User: The target is an ACB domain-containing protein, possibly just one domain of it, and the binder is a nanobody. What is the site like?

Target sequence: MSDLKKQFEKAAKDIMSLADRPDNDTMLRLYGLYKQGSEGDVKGPKPGFFDFVGTAKYEAWEKMAGTDSEQAMKKYVDLVKKLVG

Starting nanobody: QWQLVESGGGLVQAGGSLRLSCTASGFTSLIEIMGWYRQTAGNEREWVAFIYYSDSTRYADSVKGRFTISRDNAKNTVYLQMNSLKPEDTAVYYCAAESLIFDDGKHWGQGTPVTVSS

Predicted starting complex, target first:
Amino acid sequence: MSDLKKQFEKAAKDIMSLADRPDNDTMLRLYGLYKQGSEGDVKGPKPGFFDFVGTAKYEAWEKMAGTDSEQAMKKYVDLVKKLVG
Amino acid sequence: QWQLVESGGGLVQAGGSLRLSCTASGFTSLIEIMGWYRQTAGNEREWVAFIYYSDSTRYADSVKGRFTISRDNAKNTVYLQMNSLKPEDTAVYYCAAESLIFDDGKHWGQGTPVTVSS
Repeated sequence: MSDLKKQFEKAAKDIMSLADRPDNDTMLRLYGLYKQGSEGDVKGPKPGFFDFVGTAKYEAWEKMAGTDSEQAMKKYVDLVKKLVG
Repeated sequence: QWQLVESGGGLVQAGGSLRLSCTASGFTSLIEIMGWYRQTAGNEREWVAFIYYSDSTRYADSVKGRFTISRDNAKNTVYLQMNSLKPEDTAVYYCAAESLIFDDGKHWGQGTPVTVSS
């Protein structure tokens, strides 16, 4: 397993100890980077219109489409480090 | 991970009131939305009321003016005050929570049954 992938997995665990809640845009950016890094470009049907949280998550992942998975992992790791300290 | 525990359901006469509680544990600081769904036999769960991290609220049309959702941050607890209950409100009420940050969908409690007799 690559060093980057190990850092990515560690960052996903570290975010669970976050002391201060980031704003919604930052939380959605974390989600989008995580999905792009782990699964690549957005796939599957967009959630129904009354699934407000699901729609926001899908759109956050969709915004990352075309980003290289390893670059998304790096951005995720860096963002988590800034937030967790 | 997240654990949601409902309480407060029971049997009540039409026109009466009940107060449901849902206490969350786990990653509660990251919850964006908490609230209530309800389900009758043979039907899909339908949403009832939600409260967002911002304290904004939403209500289904069928419960507006009768139900009030609120939050006690010190207890990590969300309440549903149900007034002027009707037999049509009879259902199993499920607490639900969701985060913007995790890829784990909605989290559900075990449900608390509410029966409104005519």

Reply: It is mostly helical, with adjoining loops. The target offers hydrophobic side chains such as Met16, Met27 and Val53 among charged ones such as Arg21, Lys35 and Lys57. Numbering is sequential along each chain, with no antibody scheme. All structures and binding outcomes here come from a model rather than from measurement.

User: Each round mutates the baseline, the best nanobody so far. What does arginine in place of Ile101 do?

Reply: It is predicted to be harmful. This CDR3 isoleucine nestles against the target's Ile15, Met27 and Leu30. With arginine the model cannot place the binder reliably, plausibly because a long, charged side chain suits that hydrophobic patch poorly.

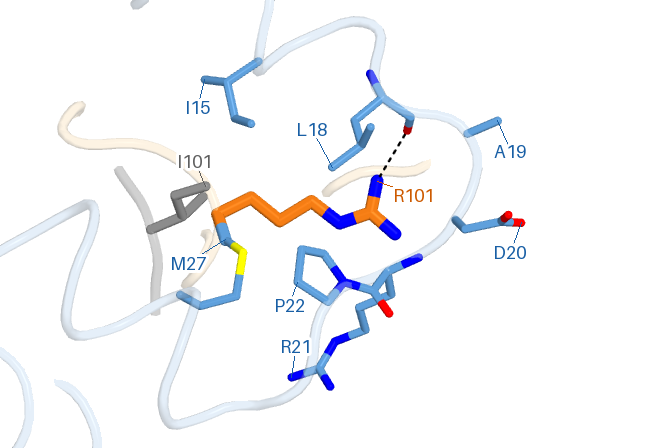
Arginine (orange) in place of Ile101 (gray), with target residues including Ile15 and Met27 in blue. Only one of the repeated predictions is pictured each time, with dashes for its possible hydrogen bonds; the text goes by what most predictions agree on, which may be fewer bonds.

User: And histidine in place of Tyr53, in CDR2?

Reply: The modelled interface improves, and histidine joins the baseline. Either ring rests against target Arg21. Elsewhere, binder Asp103 gains contact with target Tyr34 but loses its hydrogen bond to target Tyr31, so the contacts offer no clear explanation.

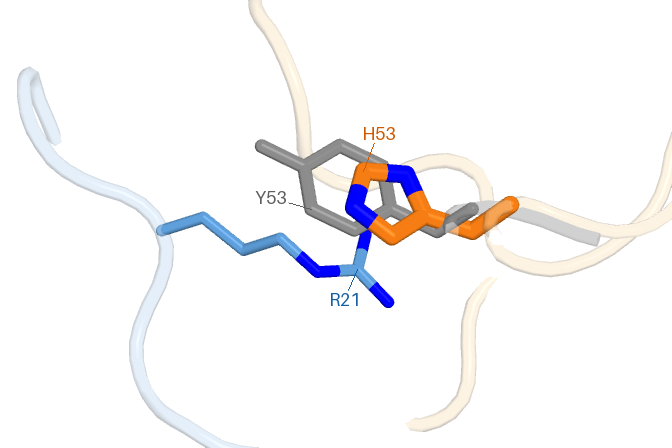
Histidine in place of Tyr53, with target Arg21.

User: What about aspartate in place of Thr28, in CDR1?

Reply: That design is inferior by the score. Neither residue keeps a steady hold on the target. Binder Asp103 loses contact with target Tyr31, but how the mutation would cause that is unclear.

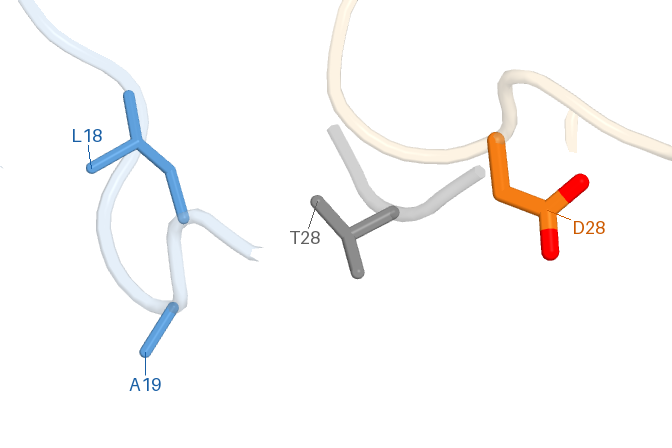
Aspartate in place of Thr28, with target Leu18 and Ala19.

User: Phenylalanine in place of Ile101?

Reply: The modelled interface deteriorates sharply. Isoleucine's fit against target Ile15, Met27 and Leu30 gives way to an uncertain binding arrangement. Since arginine also fares poorly, shape probably matters here as well as hydrophobicity.

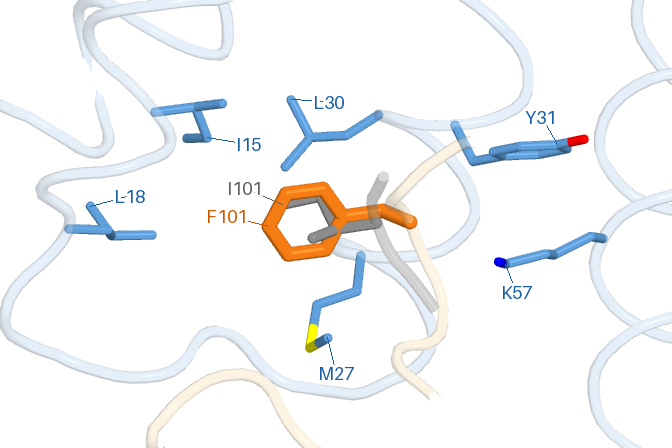
Phenylalanine in place of Ile101, with target Ile15, Met27 and Leu30.

User: Next door, isoleucine in place of Phe102?

Reply: By the model, it is less likely to bind. The backbone hydrogen bond to target Lys57 and the contact with target Met16 survive, but the ring's contact with target Ile15 goes. Other contacts rearrange too, so shorter reach is only a possible cause.

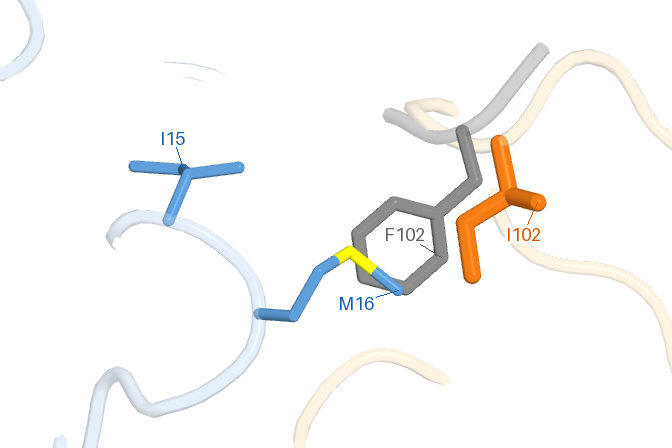
Isoleucine in place of Phe102, with target Ile15 and Met16.

User: How about aspartate in place of Glu32, in CDR1, with serine in place of His53?

Reply: The pair is predicted to be harmful. In the baseline, Glu32 forms a salt bridge with target Arg21 and His53 lies against it. The mutant has no dependable placement. Shorter side chains may not reach the arginine, but neither mutation can be blamed alone.

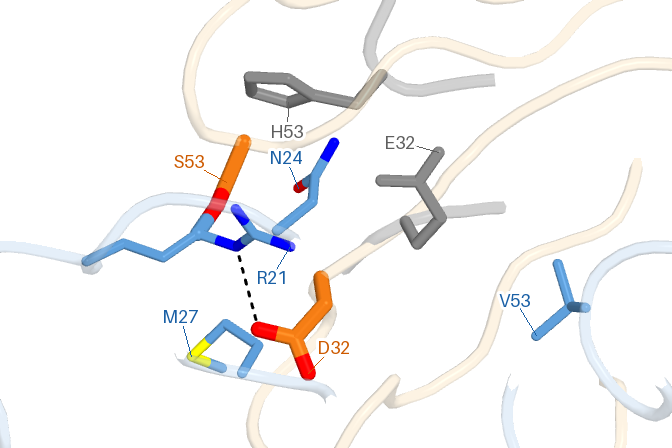
Aspartate in place of Glu32 and serine in place of His53, with target Arg21, Asn24 and Val53.

User: Arginine in place of His53?

Reply: By the score, it is inferior. Histidine leans on target Arg21, whereas arginine leaves the complex poorly defined. Repulsion between the positive charges is a reasonable guess.

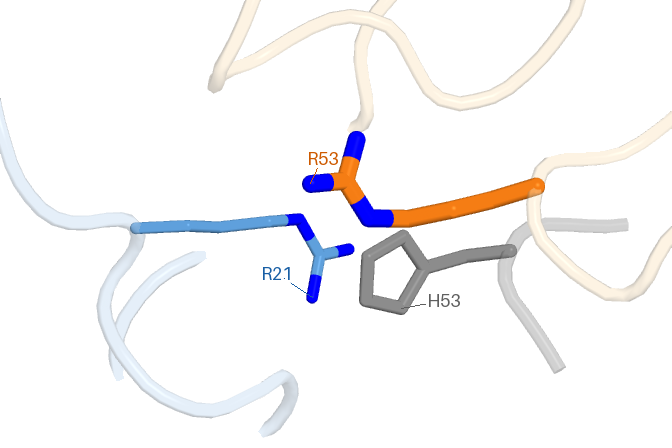
Arginine in place of His53, with target Arg21.

User: What of a round in CDR1, with tyrosine in place of Phe27 and phenylalanine in place of Leu30?

Reply: The model finds this design more likely to bind, and both mutations are carried forward. Phe27 has no stable contact in the preceding baseline, while Tyr27 meets target Met16. Binder Leu30 touches target Arg21, while Phe30 settles against target Leu18 and Pro22. Extra nonpolar contact may help, though the credit cannot be divided.

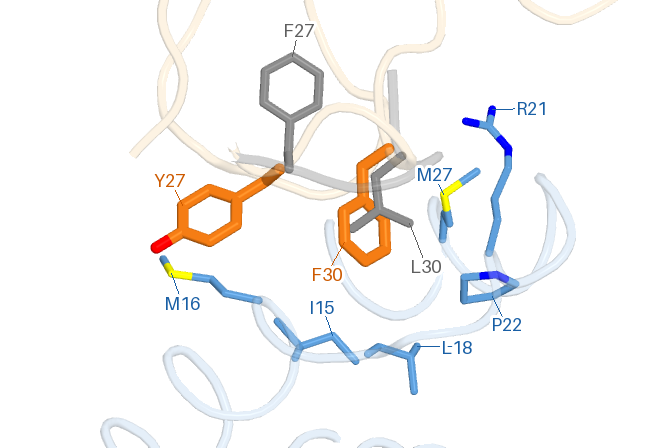
Tyrosine in place of Phe27 and phenylalanine in place of Leu30, with target Met16, Leu18, Arg21 and Pro22.

User: Aspartate in place of Ser29, in the same loop?

Reply: It is predicted to be harmless, with no real gain, so serine stays. Both residues hydrogen-bond to target Arg21 through their backbone, which may explain the tolerance.

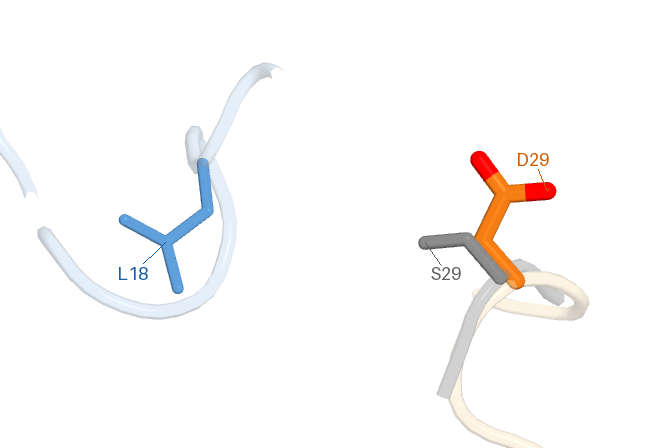
Aspartate in place of Ser29, with target Leu18.

User: Lysine in place of Phe30?

Reply: The modelled interface deteriorates. Lysine makes a hydrogen bond to the backbone of target Leu18, but gives up the ring's packing against target Leu18 and Pro22. The polar bond apparently fails to compensate.

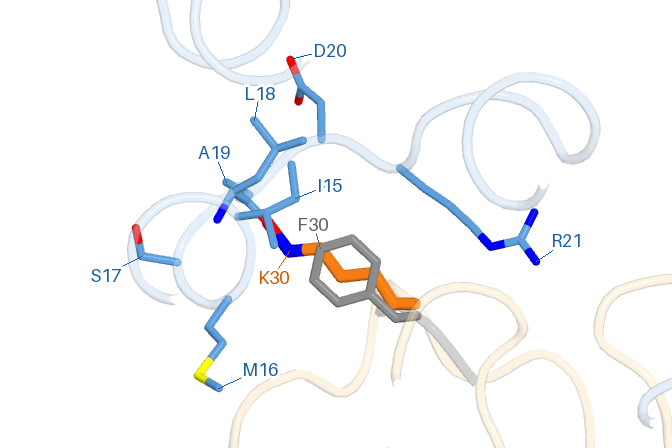
Lysine in place of Phe30, with target Met16, Leu18 and Arg21.

User: What does histidine in place of Glu32 do?

Reply: It makes binding less likely, by the model. Histidine only grazes target Arg21, Asn24 and Val53. Being mostly neutral, it cannot reproduce glutamate's salt bridge to Arg21, which probably accounts for the decline.

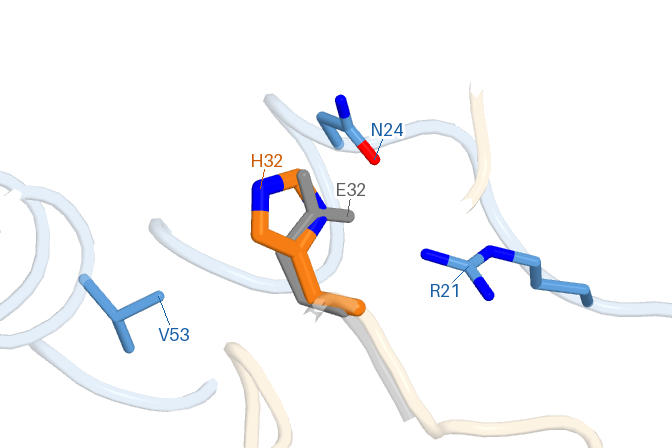
Histidine in place of Glu32, with target Arg21, Asn24 and Val53.

User: Glutamine in place of Ile31, together with tyrosine in place of Ser99?

Reply: The result is far inferior by the score. The baseline uses backbone hydrogen bonds here, from Ile31 in CDR1 to target Arg21 and from Ser99 in CDR3 to target Lys57. No trustworthy arrangement emerges for the mutant. Either side chain might disturb its loop, and this round cannot separate them.

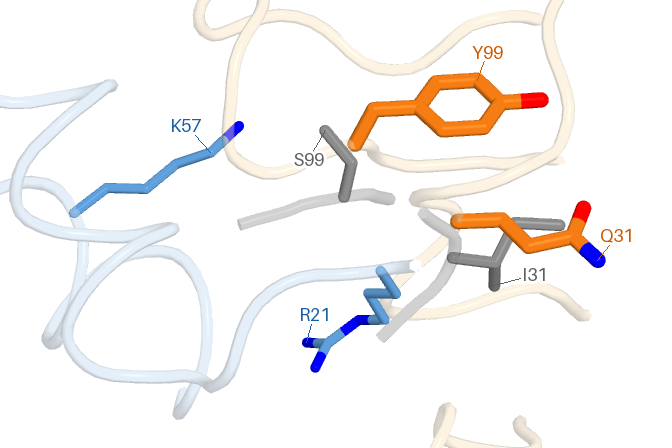
Glutamine in place of Ile31 and tyrosine in place of Ser99, with target Arg21 and Lys57.

User: Asparagine in place of His53?

Reply: The prediction is that it is harmful. Asparagine hardly reaches target Arg21, and binder Lys106 loses its salt bridge with target Asp51. A compact ring may suit this spot better than an amide or the larger tyrosine.

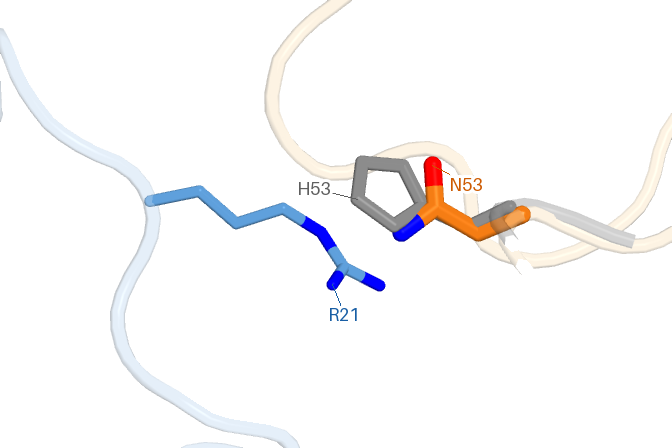
Asparagine in place of His53, with target Arg21.

User: Phenylalanine in place of Tyr27, plus aspartate in place of Tyr52?

Reply: Together they make the modelled interface deteriorate. Either ring at position 27 contacts target Met16. In CDR2, Tyr52 brushes target Phe52 and Val53, while aspartate makes no lasting contact. Binder Glu98 also loses a salt bridge to target Lys57, and binder Ile101 loses contact with target Ile15. Which mutation is responsible remains open.

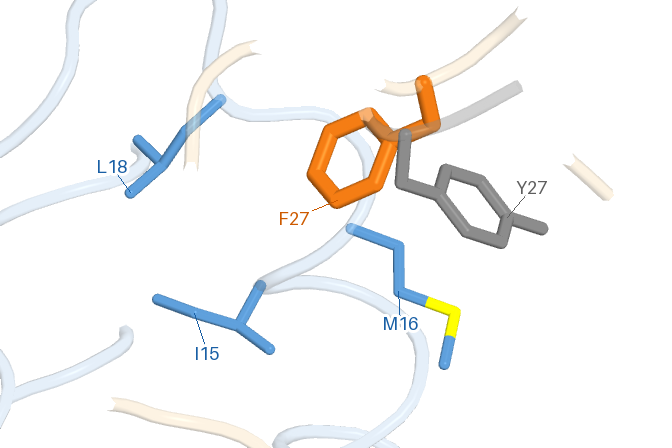
Phenylalanine in place of Tyr27, with target Ile15, Met16 and Leu18.

User: Tyrosine in place of Glu98, in CDR3?

Reply: This design is much less likely to bind, by the model. Tyrosine keeps the contact with target Val53 and removes a negative charge near target Asp51, but sacrifices the salt bridge to target Lys57. That bridge seems to matter more, even though binder Asp104 now pairs with the lysine.

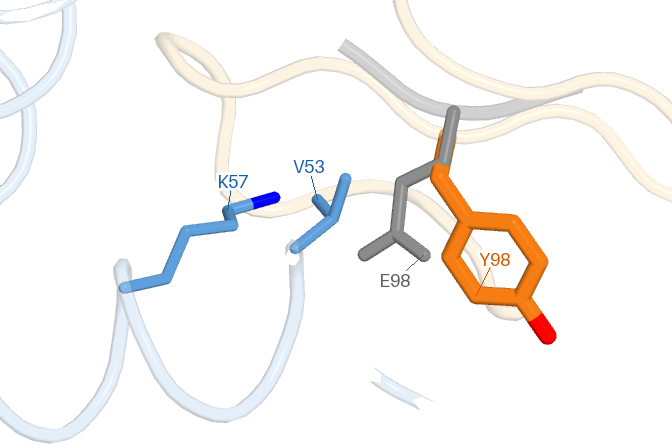
Tyrosine in place of Glu98, with target Val53 and Lys57.

User: Tryptophan in place of Asp103, further along that loop?

Reply: It is predicted to be very harmful. Tryptophan still touches target Tyr31 and Tyr34 and avoids a like charge near target Glu39, but the salt bridge to target Lys35 disappears. The binder shifts: its Ser29, Ile31 and His53 lose their contacts with target Arg21, while its Phe30 gains one. Lost charge and added bulk could both contribute.

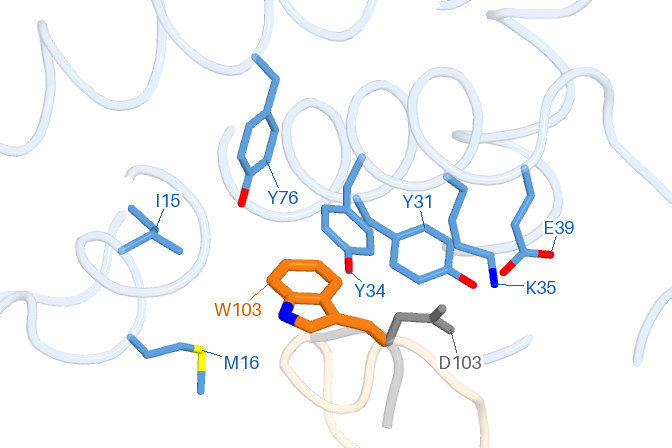
Tryptophan in place of Asp103, with target Tyr31, Tyr34, Lys35 and Glu39.

User: And tryptophan in place of Glu32?

Reply: The modelled interface deteriorates greatly. The acid that pairs with target Arg21 is gone, and the binder finds no convincing position. As with histidine, lost charge is a likely cause, perhaps compounded by crowding.

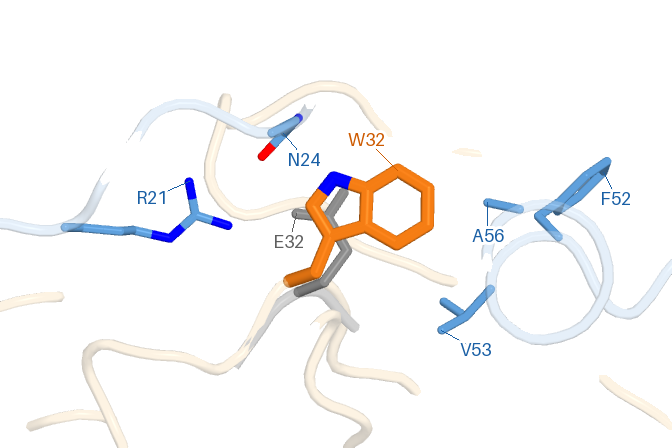
Tryptophan in place of Glu32, with target Arg21, Asn24, Phe52 and Val53.

User: Glycine in place of Ser29?

Reply: It is about level by the score, so the baseline stands. The backbone hydrogen bond to target Arg21 persists, suggesting that serine's side chain adds little.

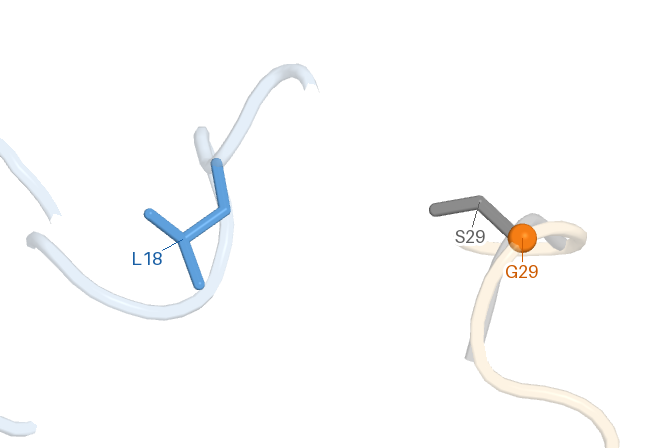
Glycine in place of Ser29, with target Leu18.

User: Glutamine in place of Ser29?

Reply: This mutation is predicted to be helpful and enters the baseline. Glutamine keeps the backbone bond to target Arg21 and adds a hydrogen bond to the backbone of target Leu18, although binder Ile101 loses contact with target Ile15. Its longer side chain plausibly reaches where serine, aspartate and glycine cannot.

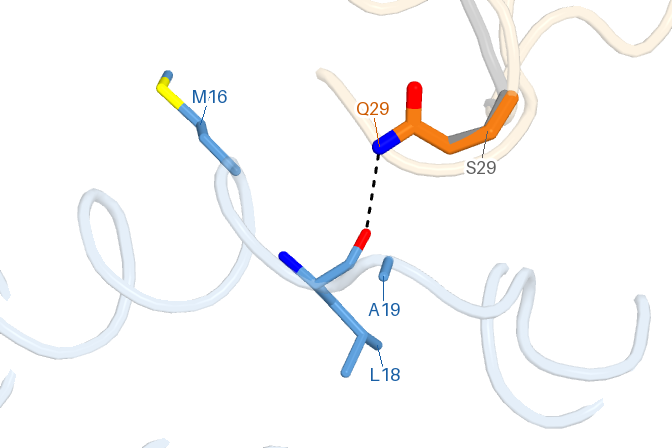
Glutamine in place of Ser29, with target Met16, Leu18 and Ala19.

User: Which design is best overall?

Reply: The one carrying Tyr27, Gln29, Phe30 and His53. It is far superior to the start by the score, though confidence in its predicted interface is moderate.

Final nanobody: QWQLVESGGGLVQAGGSLRLSCTASGYTQFIEIMGWYRQTAGNEREWVAFIYHSDSTRYADSVKGRFTISRDNAKNTVYLQMNSLKPEDTAVYYCAAESLIFDDGKHWGQGTPVTVSS

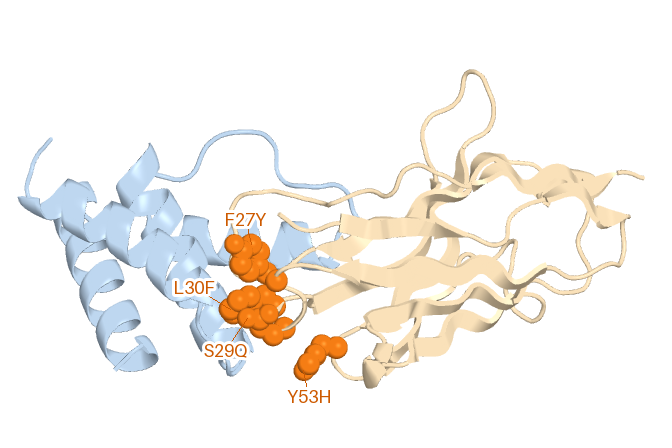
The final complex, with the target pale blue, the binder pale orange and side chains that differ from the start as orange spheres.

User: What does this target want from a binder?

Reply: The predictions favor acids facing its positive charges: binder Glu32, Glu98 and Asp103 pair with target Arg21, Lys57 and Lys35, respectively. Backbone hydrogen bonds reinforce these, from binder positions 29 and 31 to Arg21 and from 99 and 102 to Lys57.

They also favor well-fitted hydrophobic side chains. Binder Ile101 sits against target Met27 and Leu30, while rings at binder positions 27, 30 and 102 gather around target Met16, with Phe30 also reaching target Pro22. Among the residues tried, histidine is preferred at binder position 53, and glutamine, a long hydrogen-bonding side chain, at the otherwise tolerant position 29.

They argue against trading those acids for rings, putting positive charge at binder positions 30, 53 or 101, and treating isoleucine and phenylalanine as interchangeable at 101 and 102.